# Mutational analysis of an antibody Fv designed against an archaeal Panacea domain protein

The target was an antitoxin SocA-like Panacea domain-containing protein from unclassified Candidatus Bathyarchaeota, with the sequence: MAENLDLALLLAVFSAERGIRIEGRTRIQKLVCLLQYADGIPFSFSFKPYYYGPFSDDLSDSINSLVGMRLIRETVTPTLYRSYRYDYELTEEGRRLLGRMEAQNEELTGRISRRVREYDDYNTSVLVRMAKEISGIPSIRG

The starting binder was an antibody Fv with these heavy and light chains: VH: EVQLVESGGGLVQPGGSLRLSCEASEINFRFYSYNWVRQAPGKGLEWVSIIDRVSDTDYADSVKGRFTISRDNSKNTMYLQMNSLRAEDTAVYYCARNESPDDLLFWGQGTLVTVSS VL: QSVLTQPPSVSAAPGQKVTISCSGSSSDFEKQRVSWYQQLPGTAPKLLIYDNNKRESGIPDRFSGSKSGTSATLGITGLQTGDEADYYCGTREPGTKRAVFGGGTKLTVL

Folding the sequences together gives this model.
Amino acid sequence: MAENLDLALLLAVFSAERGIRIEGRTRIQKLVCLLQYADGIPFSFSFKPYYYGPFSDDLSDSINSLVGMRLIRETVTPTLYRSYRYDYELTEEGRRLLGRMEAQNEELTGRISRRVREYDDYNTSVLVRMAKEISGIPSIRG
Amino acid sequence: EVQLVESGGGLVQPGGSLRLSCEASEINFRFYSYNWVRQAPGKGLEWVSIIDRVSDTDYADSVKGRFTISRDNSKNTMYLQMNSLRAEDTAVYYCARNESPDDLLFWGQGTLVTVSS
Amino acid sequence: QSVLTQPPSVSAAPGQKVTISCSGSSSDFEKQRVSWYQQLPGTAPKLLIYDNNKRESGIPDRFSGSKSGTSATLGITGLQTGDEADYYCGTREPGTKRAVFGGGTKLTVL
């Protein structure tokens, strides 16, 4: 059970500049997959095949925990075709906690922030392809 | 542990061509953006070109239309094709890897290009 | 469009402190992330500072960075003769993938 380390490292995923949002649940899953498999970030998430490539239930649970602790904010927006878009951003308390963690481990949090910014320049379909390539975990598609 | 090694520099006449290579020692080459940065003798650093991981490219205005950056992910290698070379292109050419969009963490040791009659 | 201006040279004695400035030419500089590079004679550039004020792994804490408004500063304390080098600030031109560097500052340790 490495939940505390995983939660702490997840805050750094939202760290970039103030107000950077990670849009959509698929994007969060792929960003963390790349950080874990491509960049060697010591997350402990288990990824498995899913419709949009690698997916981790325990990562989803960790994101829900951060929302429940009010360290990140979830925004739900209706979209066309009666579906929903989920967006996530740090709260003020999340930023304060992240600041303390950054002071204690500049190297690791700095690497997460830099790599997230690099990946976030790409659209979701590109991130899905990259996550499948680096993890070896395919999409499930019928 | 990441090492970048440039090659292909040399002496060439104005109007000539050279192709530079940058070979990376990393297994995740395809997931990074790579740059060429040059430095004329006694001068500062000048960014030349970038190729990102989906092979989108950009160039400094001074080299547009003459230089072409490319990559071969199967060989962990980036290239710079330099055509219509001019005396002002004389420089040490470094390859450099982005760690973020805003910083270049890993640099090669450079390869010298001299354009002279 | 983006121009980064650095003093051409600075000097100080061993053990002293020096600062090197980097001024941006536009208001976009306030939002840009500044990096600092050291180039020892005859060698490739080496990243010292990223994201304005964060030290790269292995860089001594006597190197520091700060940024305010349209100006960024590299600070070096406890100067050593081995710090004698050229120093460059760098950033990304807004809205592009293009890197831009300052003109460089030669540090002499007297």

Residues were numbered sequentially along each chain, not by an antibody scheme. All structures were computed, and the effect of each mutation was deduced from those predictions rather than measured.

The site was mostly helical and highly charged. Heavy CDR3 and the light chain faced target Arg111, Arg114 and Arg117, while heavy CDR1 and CDR2 met target Arg115, Glu118 and a more hydrophobic patch around Tyr122, Met130 and Ile134. Each variant was made from the best design so far, termed the parent sequence.

## 1. Light arginine 33 to valine

Light Arg33, in CDR1, formed a salt bridge with target Glu17 and lay against target Arg117 despite their shared charge. When valine was introduced, predicted binding declined sharply. The variant could not be placed reliably on the target, but valine may have been too short to cover Arg117.

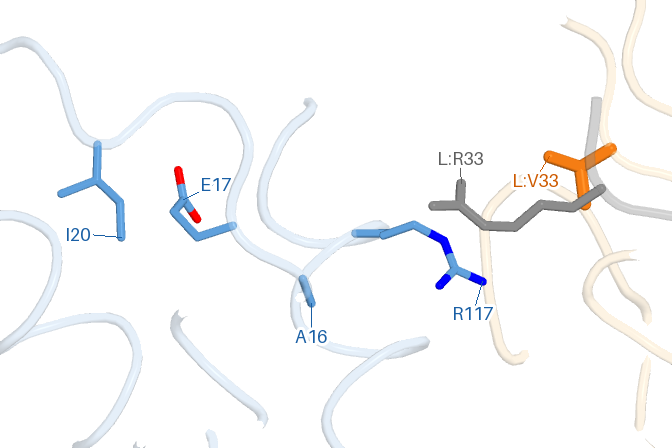
Light arginine 33 (gray) to valine (orange), with target residues, including Glu17 and Arg117, in blue. Throughout, dashed lines are the polar contacts of just the one model drawn; only those that persist from model to model count as bonds in the text.

## 2. Heavy proline 101 to glutamine

Heavy Pro101, in CDR3, rested on target Arg117 and Glu118. The complex bearing glutamine was predicted to be looser than that of the parent sequence. Gln101 touched target Arg117 and Asp121, and neighbouring heavy Ser100 lost its hydrogen bond to Arg117. The proline ring probably held the loop in a shape that suited the helix.

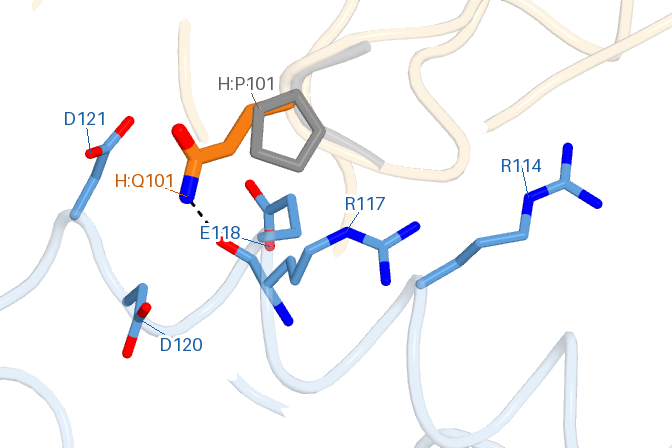
Heavy proline 101 to glutamine, beside target Arg117, Glu118 and Asp121.

## 3. Light arginine 33 to tyrosine

Tyrosine next replaced light Arg33, the partner of target Glu17 and Arg117. Predicted affinity was essentially flat, and arginine was retained. Tyr33 lost the Glu17 salt bridge but still covered Arg117, now without charge repulsion, while light Arg92 gained a salt bridge to target Asp121. These changes may have offset one another.

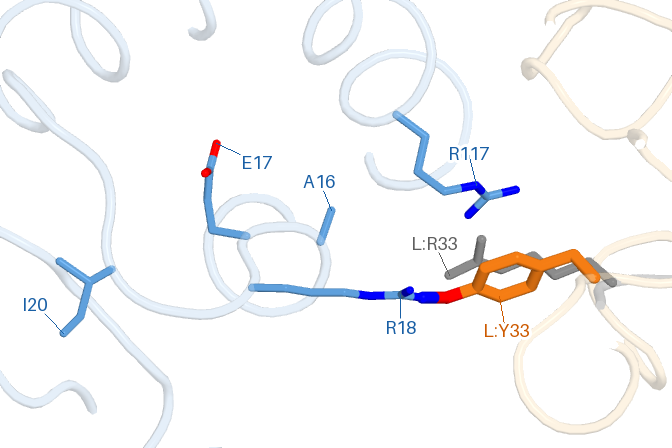
Light arginine 33 to tyrosine, near target Glu17, Arg18 and Arg117.

## 4. Heavy glutamate 99 to glutamine

Heavy Glu99, in CDR3, paired with target Arg111, touched Arg114 and made a backbone hydrogen bond to Arg115. With glutamine, the binder was expected to bind about as tightly, and the parent sequence stood. Of those contacts only the salt bridge disappeared, as did another between heavy Arg30 and target Glu133, suggesting that neither was essential.

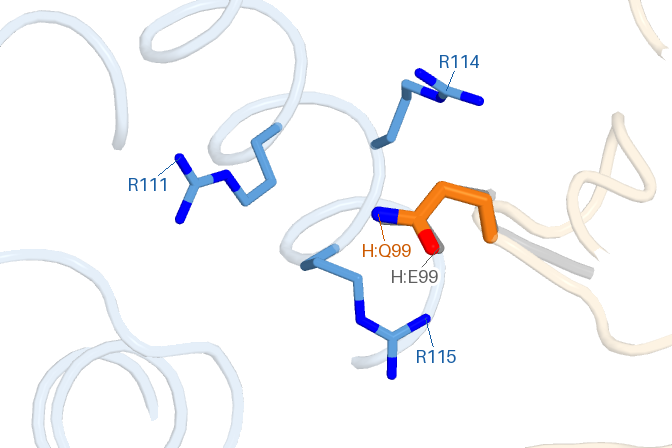
Heavy glutamate 99 to glutamine, with target Arg111, Arg114 and Arg115.

## 5. Light serine 57 to glycine

Light Ser57, in CDR2, lay against target Glu107. Glycine made the modelled binder neither tighter nor looser and was not adopted. Gly57 had no persistent contact with the target, so the serine's contact probably contributed little.

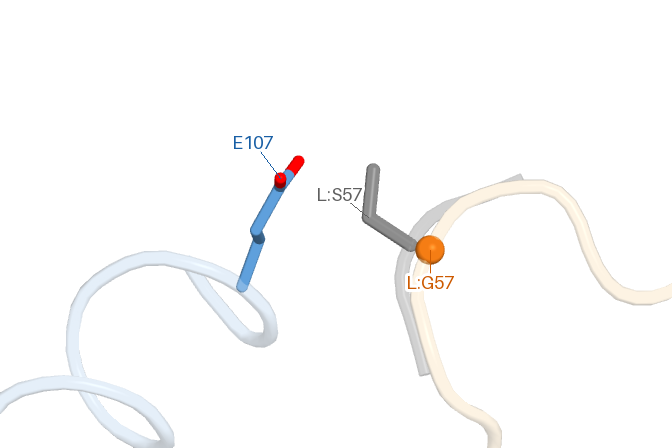
Light serine 57 to glycine, beside target Glu107.

## 6. Heavy serine 100 to phenylalanine

Heavy Ser100, in CDR3, touched target Arg114 and hydrogen-bonded to Arg117. Computationally, the phenylalanine variant bound far less favorably than the parent sequence. No dependable arrangement of the complex emerged, plausibly because the ring could not fit where the loop approached the helix.

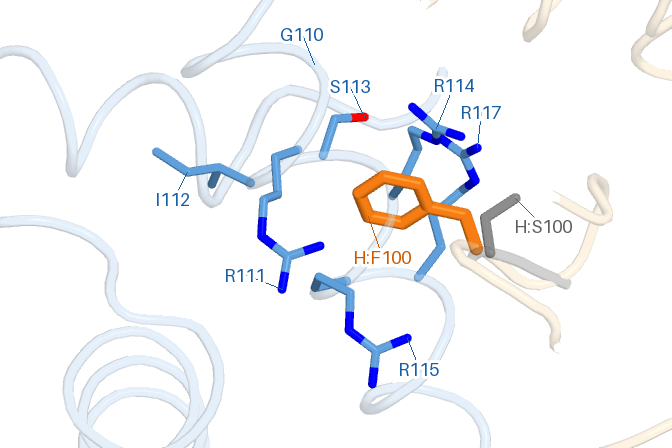
Heavy serine 100 to phenylalanine, superimposed on the parent's pose, with target Ser113, Arg114 and Arg117.

## 7. Light tyrosine 50 to leucine

Light Tyr50, a framework residue, covered target Gly110 and Arg114. When leucine took its place, predicted binding fell steeply. Leu50 reached only Arg114, and heavy Asp102 lost its salt bridge to target Arg117. The flat ring may have been needed to fill the space over the glycine and support the adjacent charged pairs.

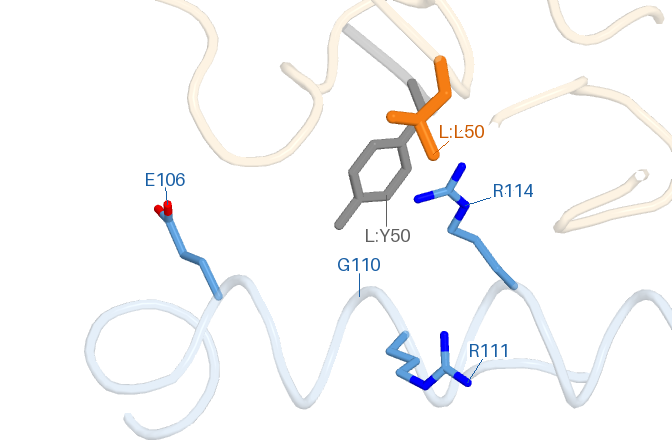
Light tyrosine 50 to leucine, facing target Gly110 and Arg114.

## 8. Heavy proline 101 to arginine

Arginine replaced heavy Pro101, which sat against target Arg117 and Glu118. The resulting complex was predicted to be much looser, and its geometry was too uncertain to assign contacts. Loss of proline's rigidity was probably compounded by a long cation among the target's arginines.

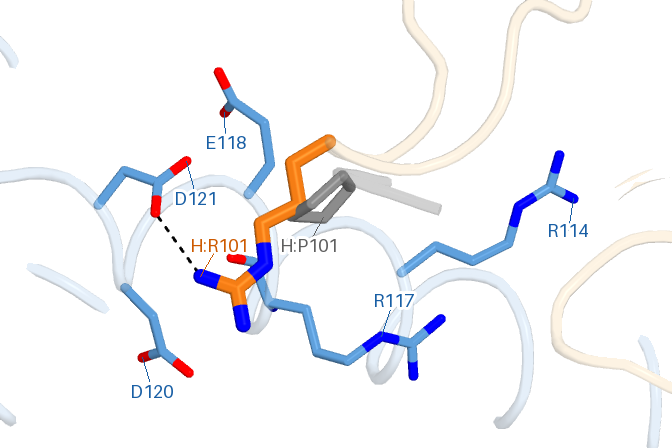
Heavy proline 101 to arginine, near target Arg114, Arg117 and Glu118.

## 9. Heavy serine 100 to alanine

This mutation removed the hydroxyl of heavy Ser100, a residue that contacted target Arg114 and hydrogen-bonded to Arg117. Predicted affinity rose, and the variant became the parent sequence. Ala100 kept only the Arg114 contact. Elsewhere, light Arg92 gained a salt bridge to target Asp121, while heavy Tyr32 lost its hydrogen bond to target Asp39. A methyl group may have fitted this close approach without the cost of burying a hydroxyl.

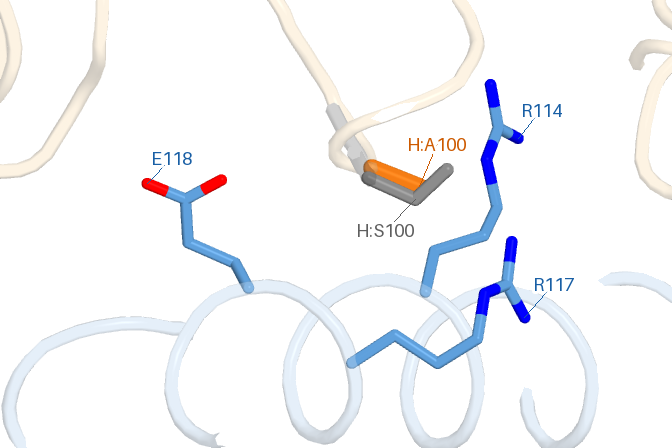
Heavy serine 100 to alanine, with target Arg114, Arg117 and Glu118.

## 10. Heavy proline 101 to glutamate

In the new parent sequence, glutamate replaced heavy Pro101, the neighbour of target Arg117 and Glu118. With this mutation, the binder was expected to bind far less tightly. No trustworthy pose was obtained. Since neutral, positive and negative replacements had all fared poorly, proline's compact, rigid shape probably mattered more than charge.

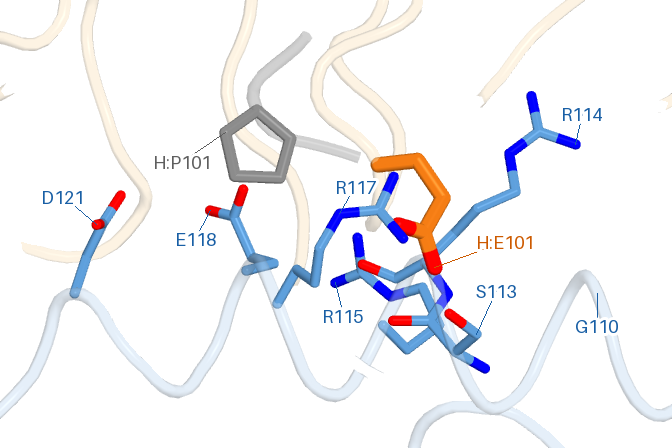
Heavy proline 101 to glutamate, superimposed on the parent's pose, with target Arg117, Glu118 and Asp121.

## 11. Light arginine 92 to aspartate

Light Arg92, in CDR3, now formed a salt bridge with target Asp121. Aspartate was predicted to make the Fv a much looser binder. Asp92 made no lasting target contact, and gains by heavy Phe31 and Tyr32, at target Leu34 and Asp39 respectively, did not compensate. The position appeared to need length and positive charge to engage Asp121.

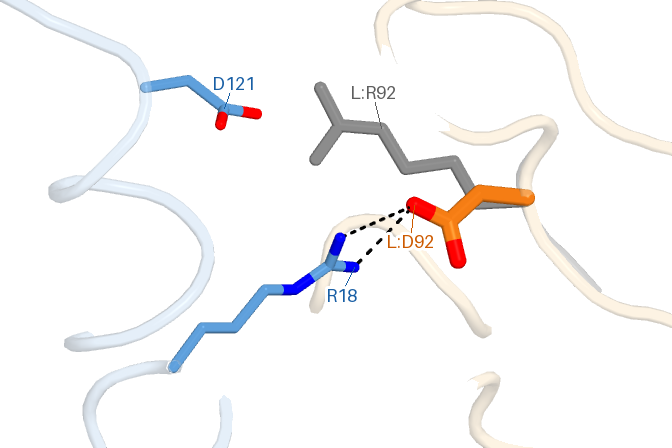
Light arginine 92 to aspartate, with target Arg18 and Asp121.

## 12. Heavy arginine 30 to tryptophan

Heavy Arg30, in CDR1, paired with target Glu133. Computationally, the tryptophan variant bound less favorably than the parent sequence. Trp30 lay on target Glu133 and Ile134, but heavy Phe31 lost its backbone hydrogen bond to target Arg115. As the salt bridge had seemed dispensable in variant 4, displacement of the loop by the bulky indole was a plausible cause.

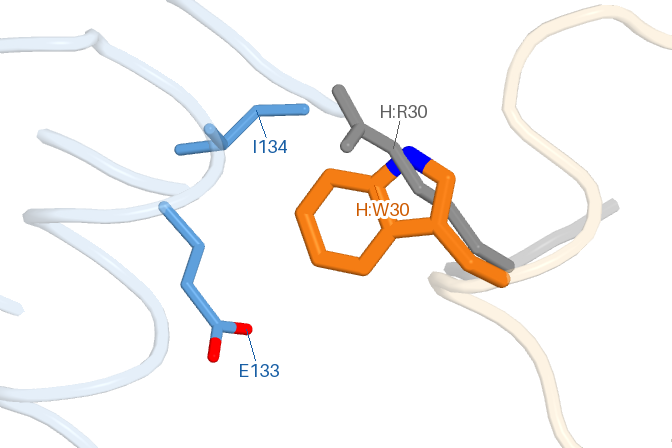
Heavy arginine 30 to tryptophan, beside target Glu133 and Ile134.

## 13. Heavy serine 33 to histidine

Heavy Ser33, in CDR1, hydrogen-bonded to target Glu118. When histidine was introduced, predicted binding declined. His33 merely leaned on Glu118 and bonded instead to target Tyr122, which lost its packing against heavy Asp52. The imidazole probably crowded a space better suited to a small hydroxyl.

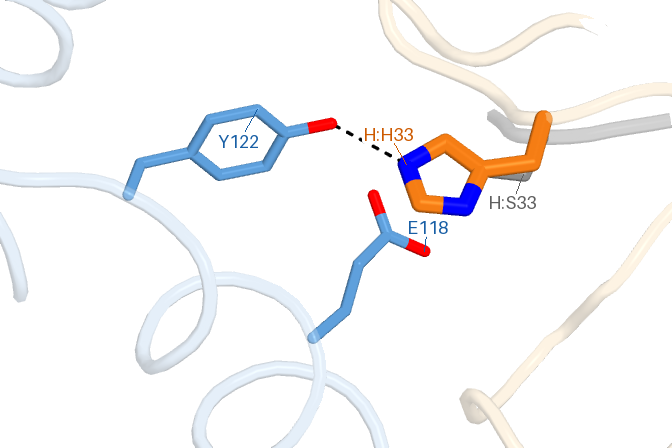
Heavy serine 33 to histidine, with target Glu118 and Tyr122.

## 14. Heavy arginine 53 to lysine

Heavy Arg53, in CDR2, hydrogen-bonded to target Tyr119 and lay against Tyr119, Tyr122 and Met130, near the like-charged Arg115. The complex bearing lysine was predicted to be tighter, and this variant became the parent sequence. Lys53 remained near Arg115, Tyr122 and Met130 but exchanged the Tyr119 contacts for a salt bridge to target Glu118. Heavy Phe31 also gained contacts with target Leu34 and Glu133. Removing the broad guanidinium group may have let both loops settle more closely.

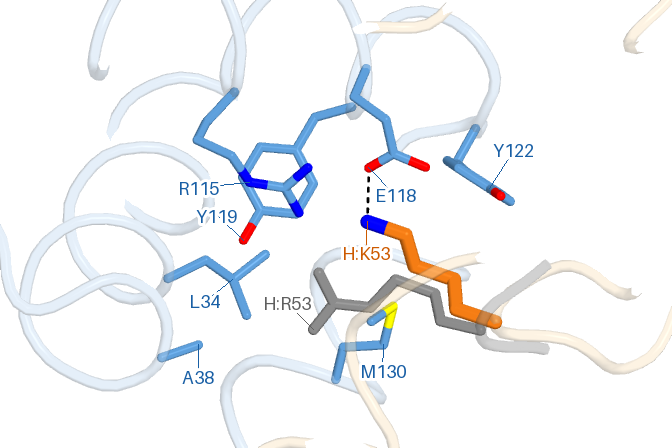
Heavy arginine 53 to lysine, among target Arg115, Glu118, Tyr119, Tyr122 and Met130.

## 15. Light arginine 33 to tyrosine

This mutation recurred in a parent sequence where light Arg33 still touched target Arg117 but no longer paired with Glu17. Predicted affinity went down, so arginine stayed. Tyr33 kept the Arg117 contact, light Asp51 gained a salt bridge to that residue, and light Ser57 parted from target Glu107. These contacts did not explain the difference from variant 3.

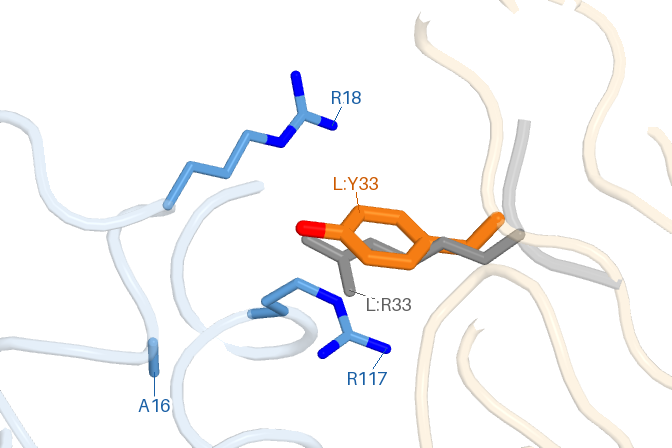
Light arginine 33 to tyrosine, near target Ala16, Arg18 and Arg117.

## 16. Heavy lysine 53 to isoleucine

Heavy Lys53 paired with target Glu118 and touched Tyr122 and Met130, close to Arg115. With isoleucine, the binder was expected to bind about as tightly, and lysine was kept. Ile53 nestled against target Tyr119, Tyr122 and Met130 and made a backbone hydrogen bond to Tyr122, while heavy Asp52 lost its own bond to that residue. Hydrophobic packing and relief of charge repulsion may have made up for the missing salt bridge.

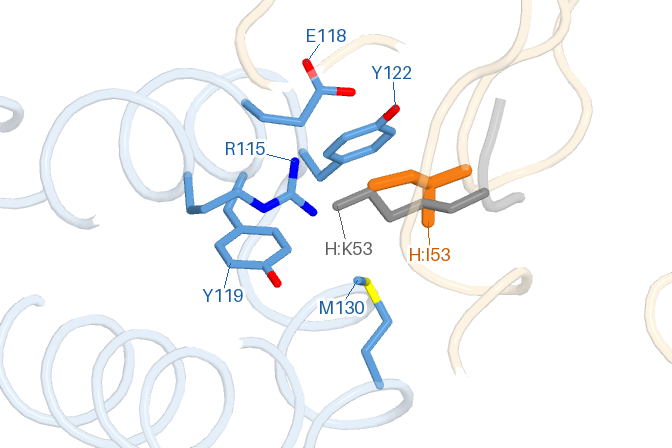
Heavy lysine 53 to isoleucine, among target Glu118, Tyr119, Tyr122 and Met130.

## The final design and the preferences of the site

The best design, variant 14, combined heavy serine 100 to alanine with heavy arginine 53 to lysine and was predicted to bind better than the starting Fv, through a confidently modelled interface. Its sequence was: VH: EVQLVESGGGLVQPGGSLRLSCEASEINFRFYSYNWVRQAPGKGLEWVSIIDKVSDTDYADSVKGRFTISRDNSKNTMYLQMNSLRAEDTAVYYCARNEAPDDLLFWGQGTLVTVSS VL: QSVLTQPPSVSAAPGQKVTISCSGSSSDFEKQRVSWYQQLPGTAPKLLIYDNNKRESGIPDRFSGSKSGTSATLGITGLQTGDEADYYCGTREPGTKRAVFGGGTKLTVL

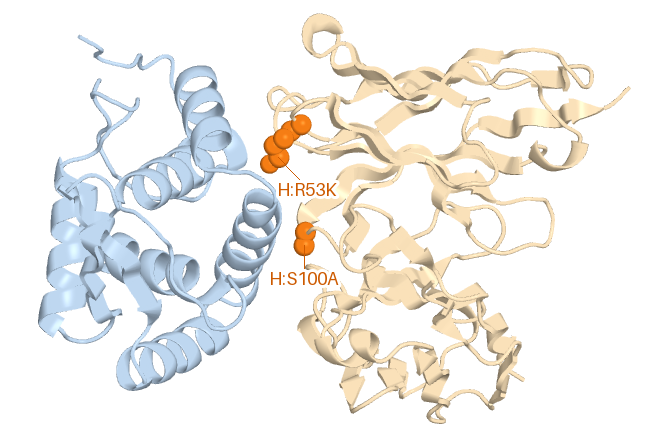
The final complex, with the target in pale blue, the binder in pale orange and heavy Lys53 and Ala100 as orange spheres.

The predictions favored a compact heavy CDR3 against target Arg114, Arg117 and Glu118, with alanine at position 100 and proline at 101. On the light chain they favored aromatic Tyr50 over target Gly110 and Arg114, positive Arg92 opposite target Asp121, and a large residue at position 33, most consistently arginine. Heavy position 33 was best left as a small hydrogen-bonding serine, and heavy 53 accepted lysine or isoleucine beside the hydrophobic patch. Heavy Phe31 covered that patch, and heavy Asp102, heavy Asp103 and light Glu56 paired with the target's arginines, although none of these was tested by mutation.

The charge of heavy Glu99 and the side chain of light Ser57 appeared dispensable. The predictions argued against bulky rings at heavy positions 30, 33 and 100, longer polar residues in place of heavy Pro101, smaller aliphatic residues at light 33 and 50, and charge reversal at light 92.